Side-chain edits in a minibinder against bacterial RsfS

A phenylalanine on a loop marks one edge of the site on the ribosomal silencing factor RsfS. Beyond it lie strands bearing tryptophan, leucine and acidic side chains, then a helical region with tyrosines. The binder has 67 residues and three helices. Every structure and outcome described here is computed, and none is measured.

Target sequence: MDTEQLLKTITSVIEDLKGLEVLSINVENKNAFADYMVLCHGTSSAHVKGISDKIGLTLKKEHLLPLGVEGYNEGQWVLMDYDAVIVHIFTESIRDAYQLEDLYKTTVNRDEPCEKSE

Starting binder: QLRPLSRRRQRAVMAKAVKLAGNGANPELYSLEEFDFSEEDMEFLRQNMPKVAEDIEEAIAELRARQ

Backbone model:
Amino acid sequence: MDTEQLLKTITSVIEDLKGLEVLSINVENKNAFADYMVLCHGTSSAHVKGISDKIGLTLKKEHLLPLGVEGYNEGQWVLMDYDAVIVHIFTESIRDAYQLEDLYKTTVNRDEPCEKSE
Amino acid sequence: QLRPLSRRRQRAVMAKAVKLAGNGANPELYSLEEFDFSEEDMEFLRQNMPKVAEDIEEAIAELRARQ
């Protein structure tokens, strides 16, 4: 399974389970440890765990196991390491607290000087 | 200057940080041994997960103060 197919499979599962604010970020040029990060959040720890379960089961049917899964027991921030793709599934509160995606956004809607000086 | 971590180590460090951050890196839930990060590990976290790194460093300082 190539990286693009892996990414589409993961995001489809998240959408099917109504994961919220799904974001896929190409990080190839921003760090060296993965090609993509996929972020989403659930409405509860049970929802977060459910999303991670379905991703794991779906990819296992394709004979792909994660290199690691962390945070599953608490269900507040689950990391699934699929080598080229790192999946982050948060509760909303943890996502808001840590704002992981802010380093990787390219949007210009950030704090800019209010005035230009000359 | 610290050496960059290997890809495998970077992922292991990130995974450990995620586990700790899931409860706000709360020092009442974890021991100092669970916050065992090298200086290279912490530099990686500061560059890639800065708000997580701040919480981890604060928790380490609190746990060390209790010794």

At the start, binder helix 1 runs from target F33 across L79 to W77, while helix 3 meets target Y98. Each round edits the template, the best design so far. Edited positions always belong to the binder.

Round 1. With Q10S and V18Q, predicted affinity falls. Serine still touches target F33. Glutamine keeps the valine's contacts with target W77 and L79 and adds a hydrogen bond to the W77 backbone. Placing an amide against these nonpolar side chains may cost more than that bond returns, though the serine could also contribute.

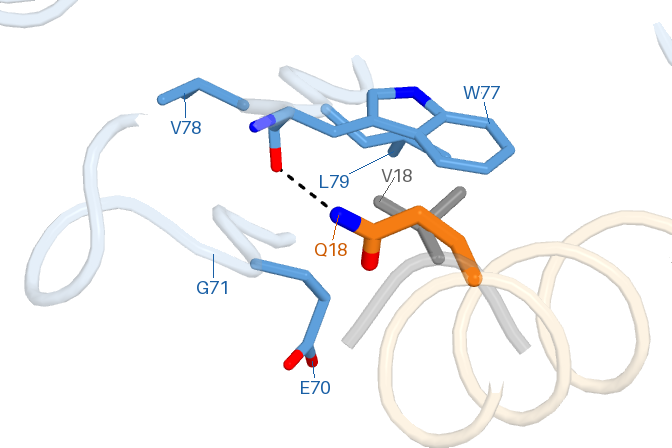
V18Q near target W77 and L79, with the old side chain gray, the new one orange and target residues blue. In every panel, a dashed line is a polar contact in that particular model; the text counts only contacts that most of the models share.

Round 2. G22R and P50R rank far worse, and the complex cannot be modelled reliably. In the template, G22 on helix 1 grazes target Q76, W77 and I94, and P50 on helix 3 rests against target L103. Arginine may be too large for the glycine's space or too polar for the leucine.

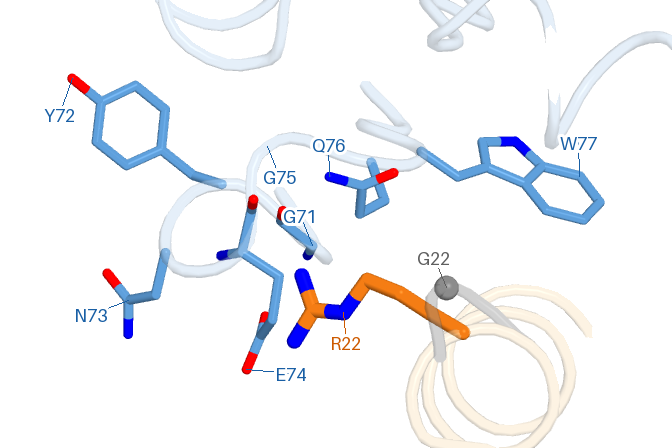
G22R near target Q76 and W77, with the variant laid onto the template's pose.

Round 3. Predicted affinity falls steeply with R7E and V18E, again leaving no dependable pose. Template R7 hydrogen-bonds to the backbone of target A32 and F33, a donor role that glutamate cannot fill. The other glutamate would bring charge against target W77 and L79, and both probably suit this acidic surface poorly.

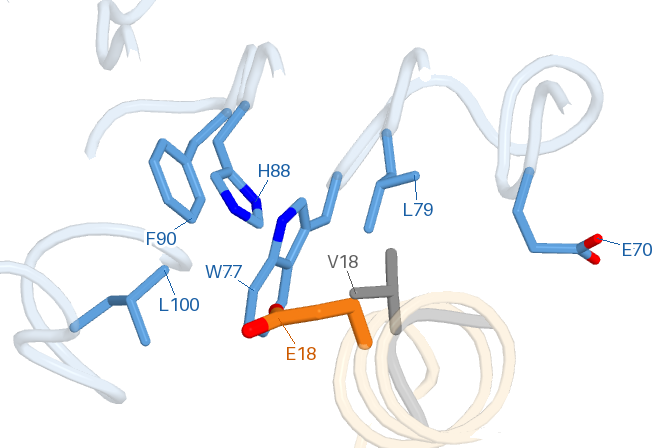
V18E near target E70, W77 and L79, with the variant laid onto the template's pose.

Round 4. Q10M and E62I are predicted to be helpful, and the variant becomes the template. Glutamine touches only target F33, whereas the flexible, nonpolar methionine also reaches A32. Position 62, on helix 3, makes no lasting target contact before or after. Better coverage of the loop is a plausible explanation, but an indirect effect of isoleucine remains possible.

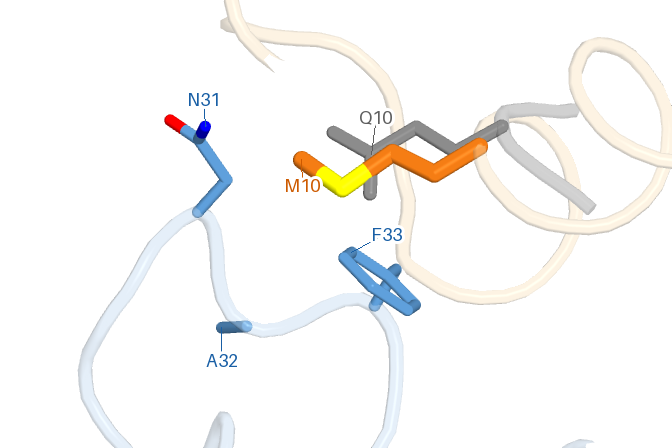
Q10M beside target N31, A32 and F33.

Round 5. The pair N23Y and V52W ranks far worse. On helix 1, tyrosine gives up the asparagine's contact with target E74. On helix 3, tryptophan meets target W77 and Y98 as valine does, but the binder shifts and its R11 loses a hydrogen bond to the F33 backbone. The bulky indole may be prying the interface out of position.

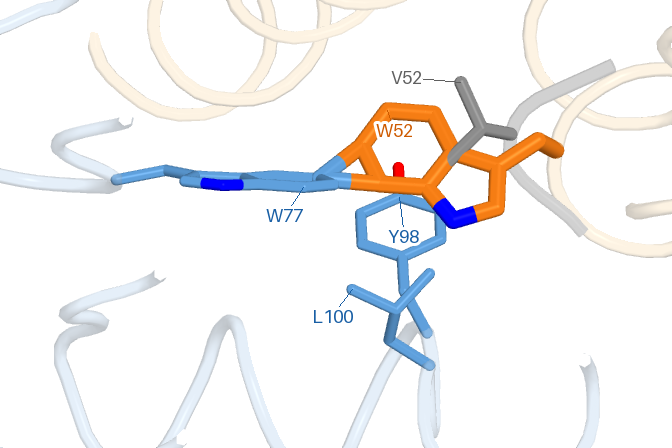
V52W among target W77, Y98 and L100.

Round 6. M10I and A15V are predicted to be harmful. Isoleucine retains target F33 but loses A32. Valine, on helix 1, touches only target E70, as alanine does, and binder M14 loses contact with target L79. Side chains branched near the backbone may fit less well here, and they also favor helices less than the residues they replace.

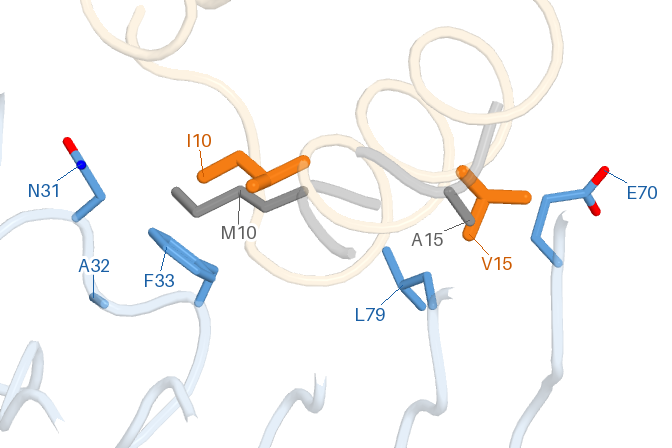
M10I and A15V with target A32, F33, E70 and L79.

Round 7. K19T with F44Y lowers predicted affinity. Lysine on helix 1 lies along target E70, which the shorter, uncharged threonine hardly reaches. On helix 2, the phenylalanine's contact with target F33 gives way to a glancing one between tyrosine and N31. The pose moves, separating binder M14 from target L79 and binder M49 from target W77, and these losses may explain the decline.

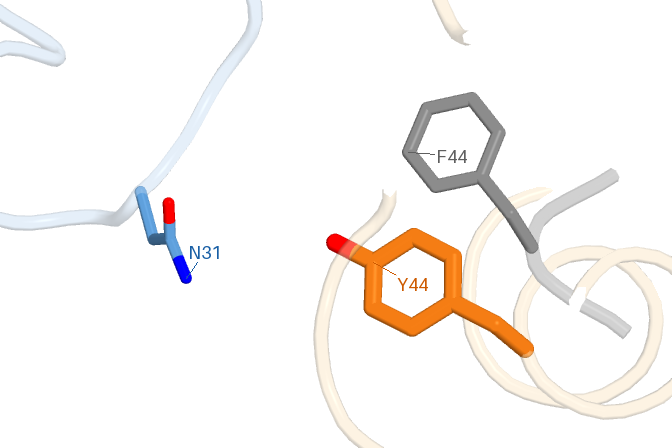
F44Y near target N31, with the old binder laid onto the new pose.

Round 8. V18F and K51T rank far worse, with no trustworthy placement of the binder. Template V18 sits against target W77 and L79, where a phenyl ring may lack room. Template K51, on helix 3, extends along target Y98 and Q99, a span that threonine probably cannot cover.

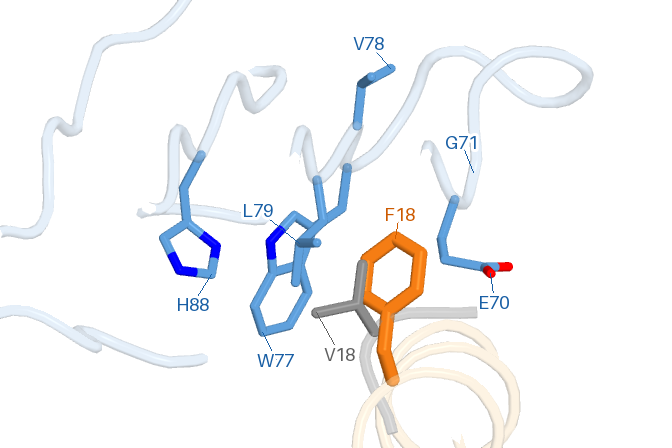
V18F near target W77, L79 and H88.

Round 9. R7V and M14K are predicted to be very harmful, and the pose changes. Valine keeps the arginine's contact with target F33. Methionine bridges target F33 and L79, but lysine retains only F33. A charge between these hydrophobic residues is a likely liability, although its effect is not separated from that of losing R7.

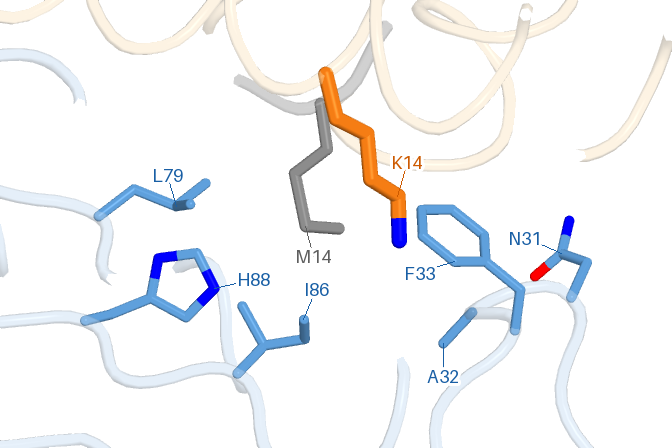
M14K with target F33, L79 and I86.

Round 10. Under A15I and V52A, predicted affinity falls. Isoleucine adds target L79 to the existing E70 contact, and the backbone of binder A21 gains a hydrogen bond to target Y98. Alanine at 52, however, keeps Y98 and loses W77. The gap beside that indole may outweigh the gains.

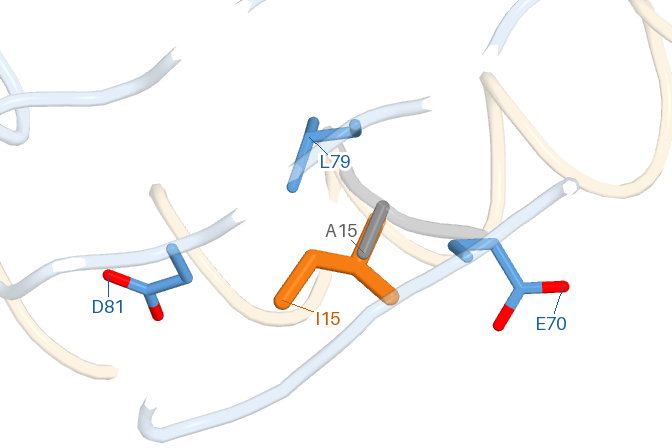
A15I near target E70, L79 and D81.

Round 11. N23S and F44N rank worse. Position 23 lets go of target E74, position 44 lets go of target F33, and neither new residue finds a steady partner. The decline is consistent with smaller side chains leaving the interface's margins uncovered.

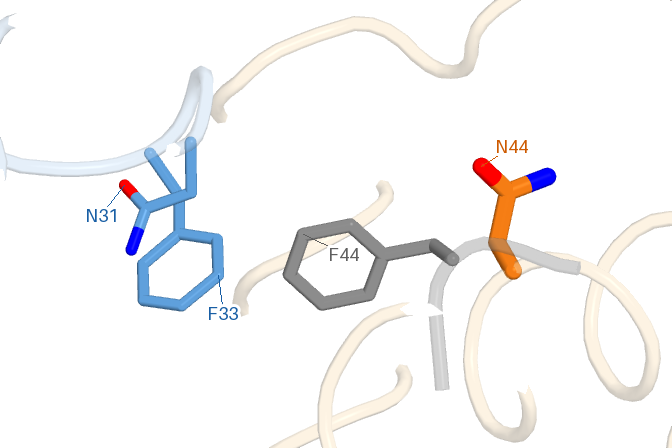
F44N near target N31 and F33.

Round 12. R11Q and V18A bring a large fall in predicted affinity, and no reliable pose emerges. Template R11, on helix 1, forms salt bridges with target D81 and D83 and hydrogen-bonds to the F33 backbone. Neutral glutamine cannot replace the ionic pairing, and alanine would fill less of the space at target W77 and L79. Either loss could unseat the helix.

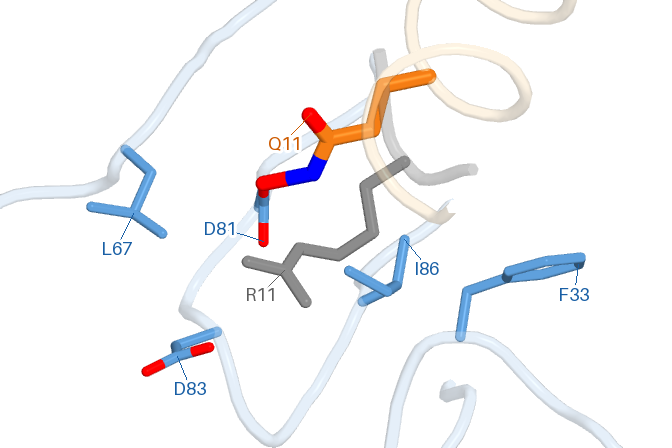
R11Q near target F33, D81 and D83.

Round 13. K19R and D55A are predicted to be harmless, ranking about level with the template, which is retained. Arginine adds a salt bridge to the lysine's contact with target E70. On helix 3, alanine loses the aspartate's hydrogen bond to target Y98 and only brushes the ring, while the backbone of binder A21 gains a bond to Y98. These changes may cancel, or each may be small.

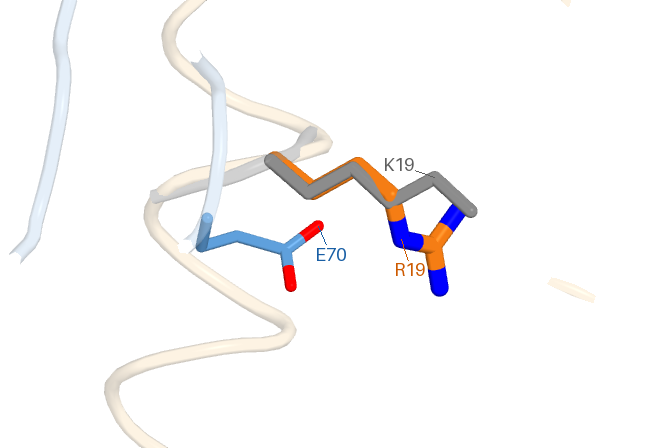
K19R beside target E70.

Round 14. With F44Y and K51R, predicted affinity rises, and both edits enter the template. Arginine keeps the lysine's contacts with target Y98 and Q99 and adds a hydrogen bond to the A97 backbone, an interaction well suited to its guanidinium group. Tyrosine only skims target N31 and F33. Since F44Y also appears in the poorer variant of round 7, arginine is the likelier source of the gain, though neither edit is tested alone.

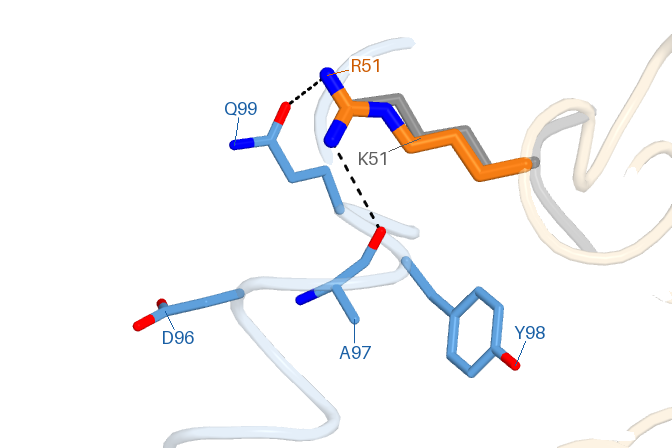
K51R beside target A97, Y98 and Q99.

Round 15. A15G and R51E rank far worse. Glutamate keeps target Y98 but loses Q99 and the hydrogen bond to A97, and its charge may be repelled by nearby target D96. Glycine, like alanine in this template, makes only marginal contact, but its flexibility could destabilize helix 1.

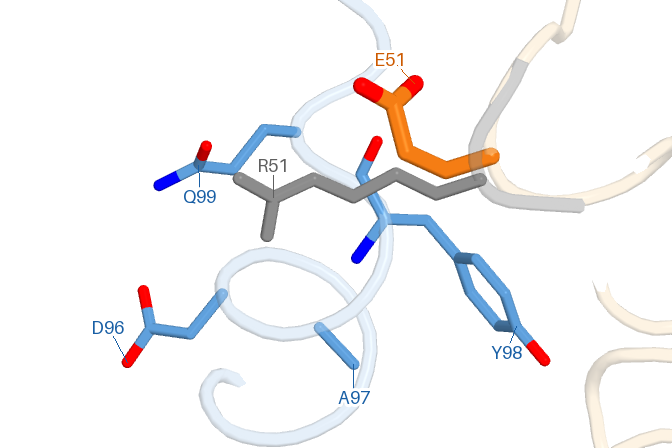
R51E near target D96, A97, Y98 and Q99.

Round 16. M10F and A15Y are predicted to be harmful. Phenylalanine touches target F33 without the methionine's reach to A32. Tyrosine spreads over target G68, E70, L79 and D81 and hydrogen-bonds to D81, while binder R11 loses its side-chain packing against target F33. Poorer fit at the loop may offset the added surface, but the contacts do not settle this.

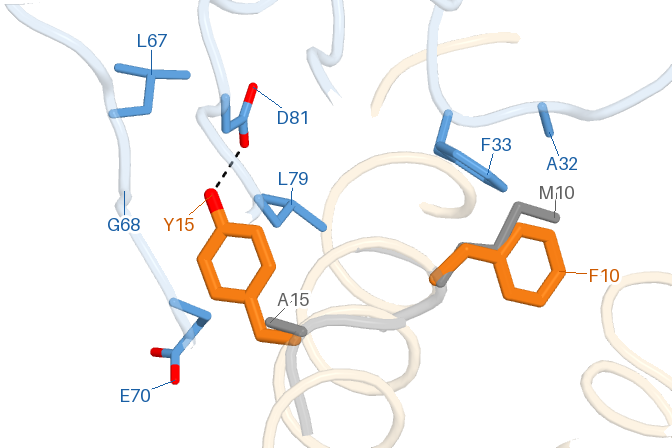
A15Y and M10F with target A32, F33, E70, L79 and D81.

The best design is the template from round 14, carrying Q10M, F44Y, K51R and E62I. It ranks far better than the starting binder, and its interface is predicted with confidence.

Final binder: QLRPLSRRRMRAVMAKAVKLAGNGANPELYSLEEFDFSEEDMEYLRQNMPRVAEDIEEAIAILRARQ

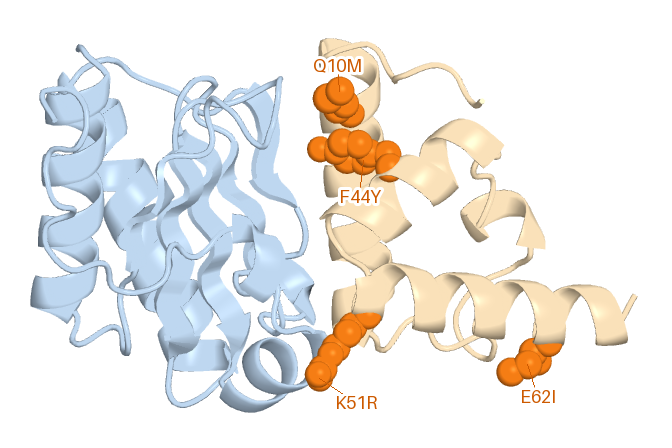
The final complex, with the target pale blue, the binder pale orange and side chains that differ from the start as orange spheres.

The predictions favor a hydrophobic core edged by basic residues, with the caveat that all edits come in pairs. On binder helix 1, they favor methionine at 10 against target A32 and F33, methionine at 14 between F33 and L79, and valine at 18 against W77 and L79. Binder A21, M49 and V52 also surround target W77, and P50 covers target L103. Arginines at binder 7 and 11 engage the backbone of the F33 loop, with R11 also pairing with target D81 and D83. A long basic side chain at 19 suits target E70, and arginine at 51 suits A97 to Q99.

The same predictions argue against acidic residues at binder 7, 18 and 51, lysine at 14, and loss of arginine at 11. Every variant that replaces A15, V18 or V52 ranks worse, whether the new side chain is larger or smaller, as does the variant with arginines at 22 and 50. At these positions, the modelled interface favors compact residues that fit the available space.